The target is a GmrSD restriction endonucleases C-terminal domain-containing protein.

Target sequence: MTTMRAGNTDTSSTGRNSVTPGGTRSPSTTKMYLPIILALFTITSAAPLTFPSKRALPTPVSVATAKTYLSELTVAVDSNSPAYSRDLFPTWDTISGACNTRETVLVRDGTNVVTDSACAATSGTWVSPYDGATWTAASDLDIDHIVPLKEAWVSGARDWTTAQREALANDLTRPQLLAVTDNVNQSKGDKDPAKWMPPLASYNCTYIRAWITVKHYYGLTIDSDEKTALSTYLSSC

Starting minibinder sequence: MALEKMARGEPVTSADLAELKEYLFVHNNIRSPRGKAIVAALEQALPFFEAQGDPESRALAEQTREILERVERHDQY

Structure prediction before any mutation:
């Protein structure tokens, strides 16, 4: 059987990258001085950096409003029937151009964040509000759901449509999504405020108000130990 | 591209695993359809690397195990 190897068609012979004889070879040394002078001017005229956000998290409701919201939340026993699965909460939605929800939060929560054309954060500085730790690699941050997805499930989201669960999981308007230290988020896990609070106690008031804001917006229930913890922490705001 | 190499049965290197790790965690693709395919391929590859017995395959197994353990934690809650 004949081996059919088409001979390599000729490579283009038009690949000229040498200086053409007709080109003017101006003195390069004269033009080199000009770029140096321009670089010095740009250094001296650099504008201050502007940051895209003053806050990491959309502002939770005030302490006074949070107290009202807490009184309006339905107290109920948690239910994990049917059983929770992380895949019941779709993430991450496309938000704008190439940027998904996670990437959007990383840009919002970081300082001097640079992204590539796929919107991946390739540099920046993140200060985690849960522990005050500073990170410079996006892969060291988790995007935490303030109200954990399993907590939402057991508090009422088990009866929702997938689109409704997706809305909670990708919510950029309520104080739900936050870039935090990955191992602190692992310590938090699915726990409510009766079982876990941020290690940085100065964040307690914001965290509690965020929890109440999200649960109230979505009509999620609280259990009795959770209500007691929320009330206690809120009273210290 | 490392996922396509694995689908074709080509030898996998440590650099291929690093490319997959970067795709999953730096580019935030772990729960996309392609990210899920990468995780599935790594889950299938791990016992293959573990079974080979040579030092290079043991290193690939360890690297694969690290990636899969990290997948379980990433944006989990």
């Amino acid at each position: 059987m004949t081996t059919m190897r088409a001979g390599n068609t000729d490579t283009s012979s038009t690949g000229r990258n040498s200086v053409t004889p007709g080109g003017t070879r101006s003195p390069s040394t004269t033009k080199m001085y000009l770029p140096i002078i321009l670089a010095l001017f740009t250094i001296t005229s650099a504008a201050p950096l502007t940051f895209p956000s003053k806050r990491a998290l959309p502002t939770p409701v005030s302490v006074a409003t949070a107290k009202t919201y807490l009184s309006e939340l339905t107290v109920a026993v948690d239910s994990n029937s049917p059983a929770y699965s992380r895949d019941l909460f779709p993430t991450w939605d496309t938000i704008s151009g190439a940027c998904n929800t996670r990437e959007t939060v990383l840009v919002r929560d970081g300082t001097n964040v640079v992204t590539d054309s796929a919107c991946a954060a390739t540099s920046g500085t993140w200060v985690s509000p849960y522990d005050g730790a500073t990170w410079t690699a996006a892969s060291d941050l988790d995007i935490d759901h303030i109200v954990p997805l399993k907590e939402a499930w057991v508090s009422g989201a088990r009866d929702w449509t997938t689109a409704q669960r997706e809305a909670l999981a990708n919510d950029l308007t309520r104080p739900q999504l936050l870039a935090v230290t990955d191992n602190v988020n692992q310590s938090k896990g699915d726990k409510d405020p009766a079982k876990w609070m941020p290690p940085l106690a100065s964040y307690n008031c914001t965290y509690i108000r965020a929890w109440i804001t999200v649960k109230h917006y979505y009509g999620l229930t609280i259990d009795s130990d959770e209500k007691t913890a929320l009330s206690t922490y809120l009273s210290s705001c | 591209m490392a996922l396509e190499k694995m689908a074709r049965g080509e030898p996998v290197t440590s650099a291929d695993l690093a490319e997959l790790k970067e795709y999953l965690f730096v580019h935030n693709n772990i729960r996309s359809p392609r990210g899920k395919a990468i995780v599935a391929a790594l889950e299938q590859a791990l016992p293959f690397f573990e079974a080979q017995g040579d030092p290079e395959s043991r290193a690939l197994a360890e690297q694969t195990r690290e990636i899969l353990e990290r997948v379980e934690r990433h944006d989990q809650y």

Every structure and outcome here is computed rather than measured.

Problem: Binder Tyr77 ends the chain and has no assignable contacts, because the starting design docks uncertainly. Does changing tyrosine 77 to histidine improve or worsen predicted binding?

Solution: It worsens it. Docking remains uncertain, so contacts cannot explain the drop. The starting design stays the parent sequence, the best so far.

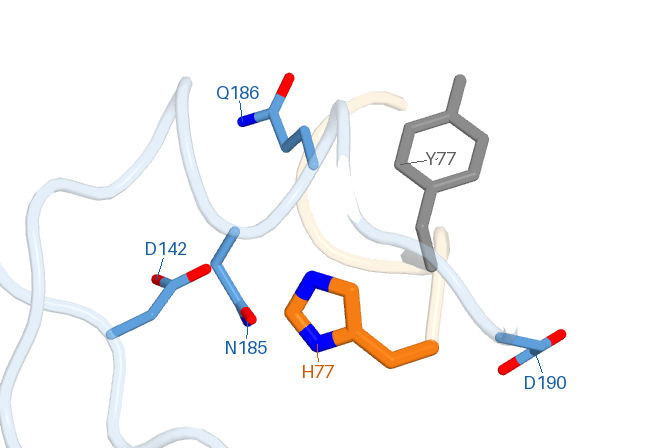
Tyrosine 77 to histidine, with the parent overlaid on the variant's pose: old side chain gray, new orange, and target Asp142, Asn185, Gln186 and Asp190 blue. Only one of the repeated predictions is pictured each time, with dashes for its possible hydrogen bonds; a bond that most other predictions lack is treated as absent in the text.

Problem: Binder Gln76, in the same tail, also lacks reliable contacts. What would you expect glutamine 76 to aspartate to do to binding strength, if anything?

Solution: The prediction is weaker binding. This variant has no dependable placement either, leaving the cause open.

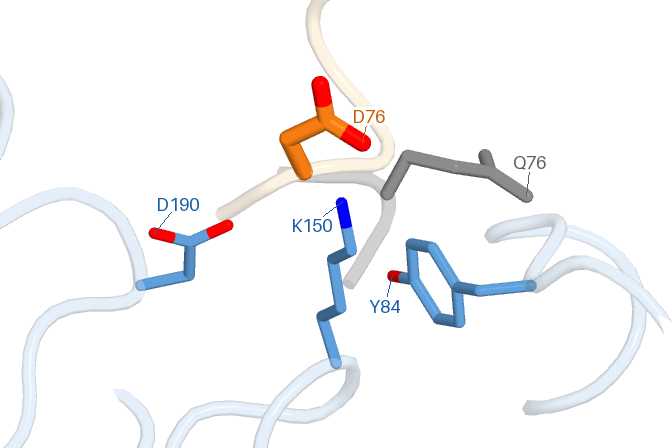
Glutamine 76 to aspartate, overlaid in the variant's pose, with target Tyr84, Lys150 and Asp190.

Problem: Binder Tyr77 still has no known partners. Is the tyrosine 77 to methionine variant worth synthesizing for tighter binding?

Solution: No, it is predicted to bind worse, and docking stays unresolved. Neither replacement matches tyrosine, hinting that its phenolic ring matters.

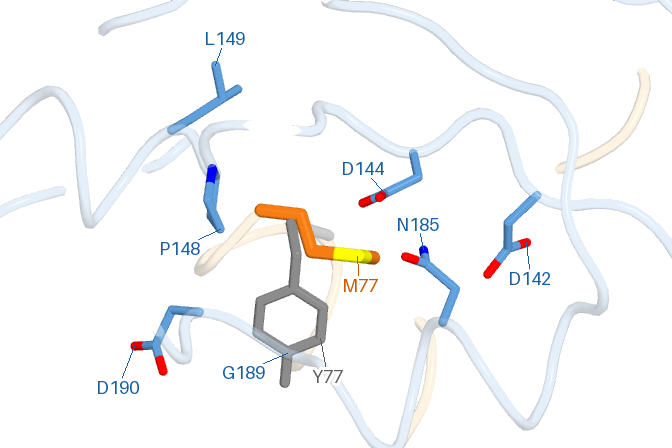
Tyrosine 77 to methionine, near target Pro148, Leu149, Gly189 and Asp190.

Problem: Binder Asn28 lies in the loop after helix 2, with no established contacts. Suppose someone changes asparagine 28 to glycine. Is that an upgrade?

Solution: Yes, a large predicted upgrade, and this becomes the parent sequence. The binder now docks convincingly, with Gly28 just grazing target Trp92 and Arg102. Glycine may relieve crowding or allow a turn that seats the loop.

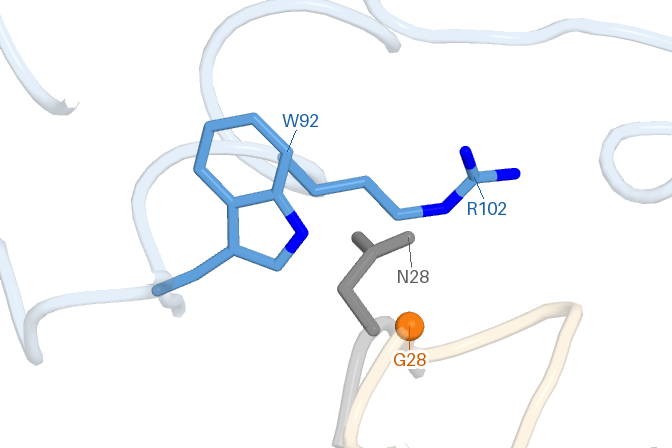
Asparagine 28 to glycine, overlaid in the variant's pose, with target Trp92 and Arg102.

Problem: Binder Gln76 now hydrogen-bonds through its backbone to target Arg86. If the parent sequence acquires glutamine 76 to glutamate, which direction does binding move?

Solution: Sharply downward in the prediction, and reliable docking disappears. Both acidic replacements here fare badly, perhaps because the tail lies among target aspartates that repel added negative charge.

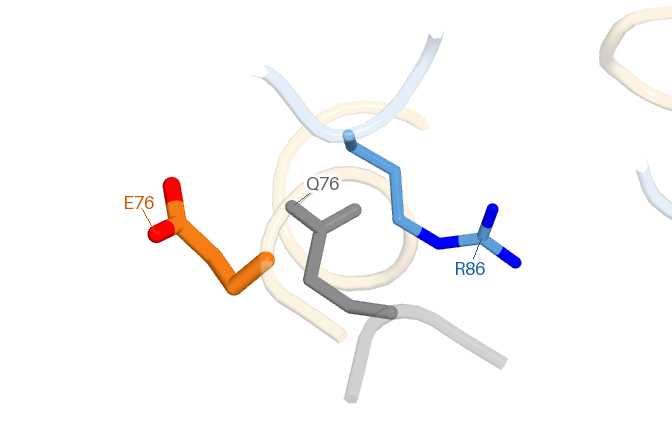
Glutamine 76 to glutamate, overlaid in the parent's pose, with target Arg86.

Problem: Binder loop residue Arg31 rests against target Arg86 despite their like charges. After arginine 31 to lysine, how well does the binder bind?

Solution: Far less well, by prediction. Lys31 forms a salt bridge with target Asp87, but the binder shifts and this position leaves Arg86. Flat guanidinium groups can stack together, an arrangement lysine may be unable to reproduce.

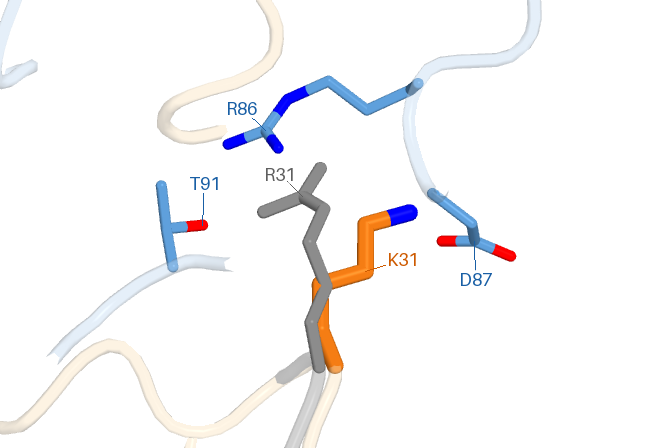
Arginine 31 to lysine, with target Arg86, Asp87 and Thr91.

Problem: Binder tail residue Asp75 nestles against target Trp92 and Arg102, hydrogen-bonding to the first and forming a salt bridge with the second. It also hydrogen-bonds to the target's Ile143 backbone and, through its own backbone, to Arg86, while lying near the like-charged Asp142. Does aspartate 75 to methionine improve or worsen predicted binding?

Solution: It worsens it greatly, leaving no trustworthy placement. The carboxylate's polar network probably outweighs any repulsion from target Asp142, and nonpolar methionine cannot sustain it.

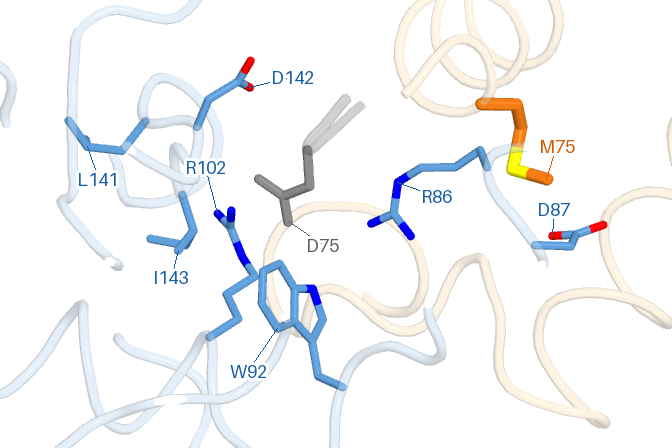
Aspartate 75 to methionine, overlaid in the parent's pose, near target Arg86, Trp92, Arg102, Asp142 and Ile143.

Problem: Binder Phe25, in helix 2, hydrogen-bonds through its backbone to target Arg102. What would you expect phenylalanine 25 to methionine to do to binding strength?

Solution: The prediction is much stronger binding, and this becomes the parent sequence. The binder adopts a different pose, in which Met25 keeps the backbone bond and leans on target Ser139. A flexible side chain may fit where a rigid ring cannot.

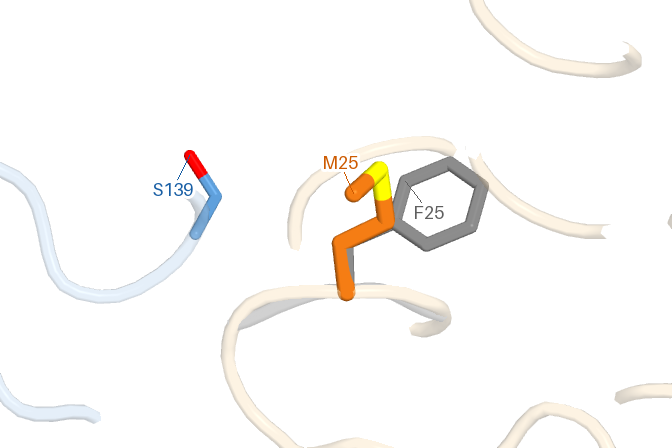
Phenylalanine 25 to methionine, with target Ser139.

Problem: Binder Arg31 still lies against target Arg86. Is the arginine 31 to tyrosine variant worth synthesizing for tighter binding?

Solution: No, its predicted binding is worse. Tyr31 keeps contact with target Arg86 without the like charge, yet the binder shifts. Contact alone seems insufficient, so arginine's particular geometry may matter.

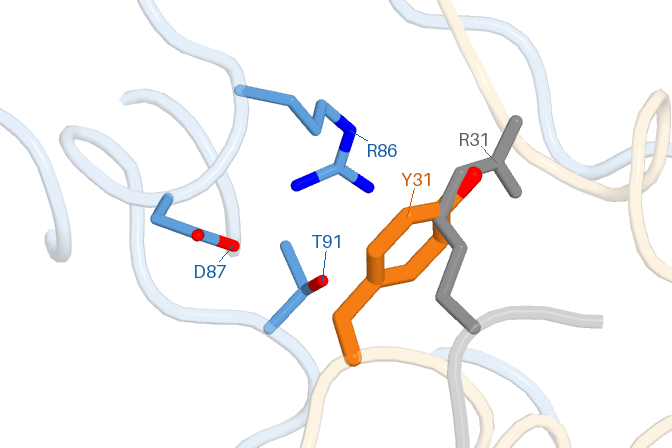
Arginine 31 to tyrosine, with target Arg86, Asp87 and Thr91.

Problem: Binder Met25 touches target Ser139, and its backbone bonds to target Arg102. Suppose someone changes methionine 25 to serine. Is that an upgrade?

Solution: No, a large predicted downgrade. Ser25 only brushes target Arg102, and the pose shifts. Binder Arg70 loses its salt bridge to target Asp140, binder Arg73 its hydrogen bond to target Gln186, and binder His74 its contact with target Ser139. Serine is probably too small to brace that arrangement.

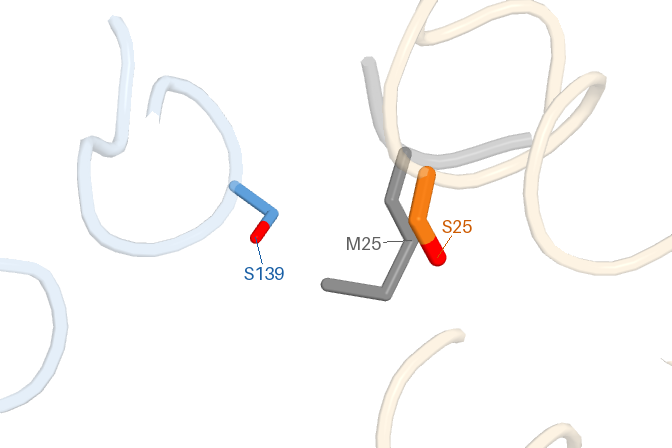
Methionine 25 to serine, with target Ser139.

Problem: Binder Arg65, in helix 4, has no consistent target partner. If the parent sequence acquires arginine 65 to lysine, which direction does binding move?

Solution: Probably nowhere; the prediction stays about flat, and Arg65 is retained. Although the pose shifts, Lys65 also finds no lasting partner, as expected of a position outside the interface.

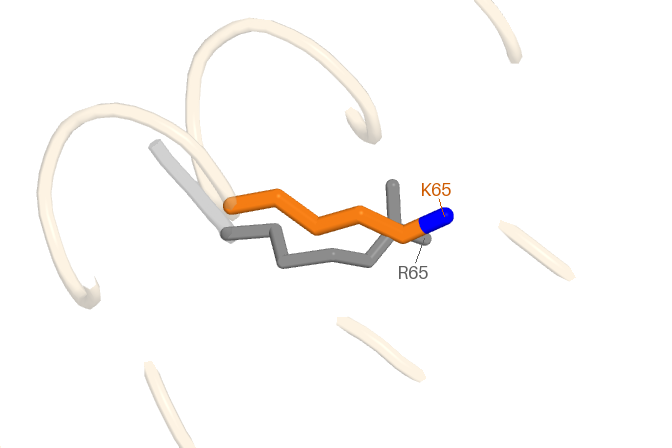
Arginine 65 to lysine, with no target residue close enough to draw.

Problem: Binder Tyr77 now lies against target Gln186, Gly189 and Asp190, and shares a backbone-to-backbone hydrogen bond with target Leu149. After tyrosine 77 to glutamine, how well does the binder bind?

Solution: It is predicted to bind far less well, and its placement becomes uncertain. Glutamine offers the same backbone, so the loss probably reflects tyrosine's broad ring, consistent with the histidine and methionine variants.

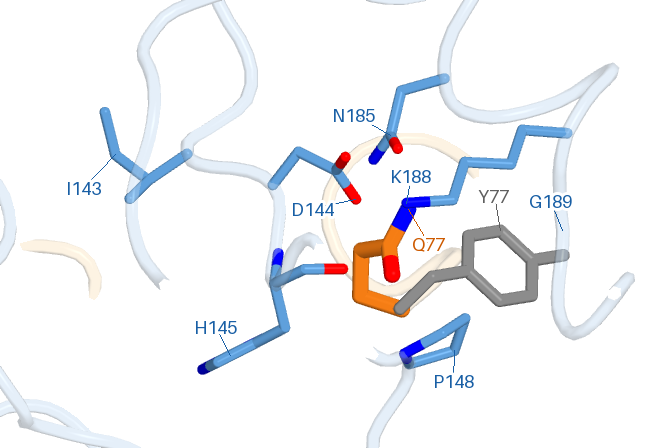
Tyrosine 77 to glutamine, overlaid in the parent's pose, near target His145, Pro148, Asn185 and Gly189.

Problem: Binder Met25 meets target Ser139 and bonds through its backbone to target Arg102. Does methionine 25 to arginine improve or worsen predicted binding?

Solution: It worsens it greatly, and no convincing docking remains. Length alone appears insufficient: a bulky, charged tip may fit poorly, especially near target Arg102.

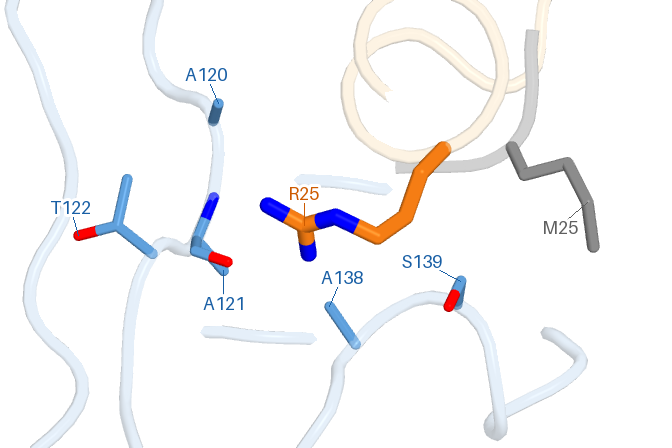
Methionine 25 to arginine, overlaid in the parent's pose, near target Ala120, Ala121, Ala138 and Ser139.

Problem: Binder Arg31 sits alongside the positively charged target Arg86. What would you expect arginine 31 to valine to do to binding strength?

Solution: The prediction is weaker binding. The binder shifts, and Val31 only skims target Arg86, Asp87 and Thr91. Valine probably lacks arginine's reach and flat end.

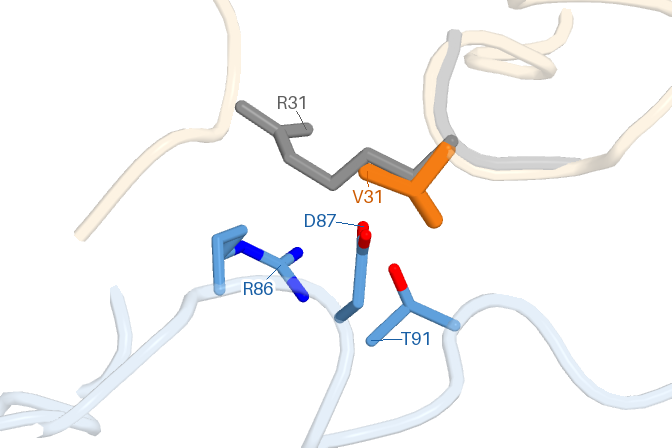
Arginine 31 to valine, overlaid in the variant's pose, with target Arg86, Asp87 and Thr91.

Problem: Binder Lys36, in helix 3, forms a salt bridge with target Asp87. Is the lysine 36 to leucine variant worth synthesizing for tighter binding?

Solution: Probably not; predicted binding looks unchanged, and Lys36 stays. The pose shifts and Leu36 makes no persistent contact, suggesting that the salt bridge contributes little overall.

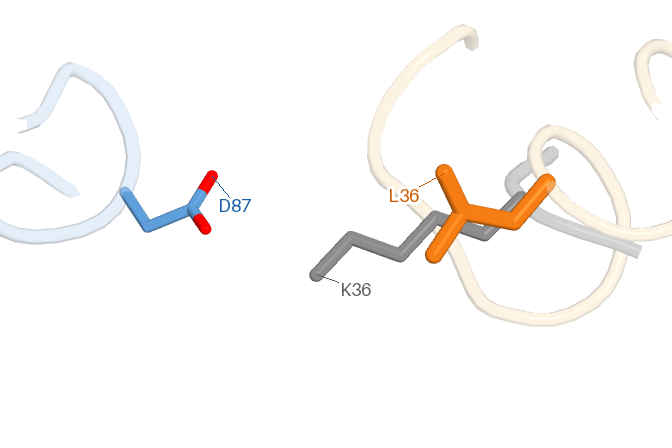
Lysine 36 to leucine, with target Asp87.

The best design carries asparagine 28 to glycine and phenylalanine 25 to methionine. It ranks far above the start and has a confidently predicted interface.

Final sequence: MALEKMARGEPVTSADLAELKEYLMVHGNIRSPRGKAIVAALEQALPFFEAQGDPESRALAEQTREILERVERHDQY

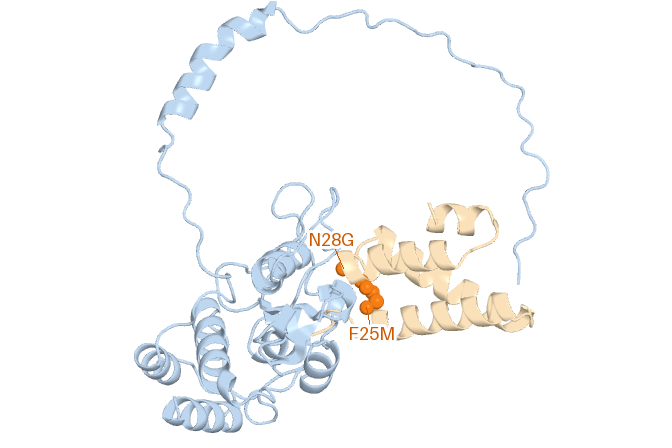
The final complex, with the target pale blue, the binder pale orange and side chains differing from the start as orange spheres.

The predictions favor a binder that grips this target with two main regions. Around helix 2 and its following loop, they favor flexible, uncharged methionine at 25 against target Ser139, glycine at 28 beside target Trp92 and Arg102, and arginine at 31 against target Arg86. In the tail, they favor aspartate at 75 for the network around target Arg102, neutral glutamine at 76, and tyrosine at 77 against target Gln186, Gly189 and Asp190. Binder His27, Arg70, Arg73 and His74 add modelled polar contacts, though no variant tests them directly.

The predictions argue against phenylalanine, serine or arginine at binder position 25, asparagine at 28, an acid at 76, and giving up Arg31, Asp75 or Tyr77. Positions 36 and 65 each tolerate the one replacement tried. Neither gaining a salt bridge nor removing a like-charge pair guarantees better predicted binding.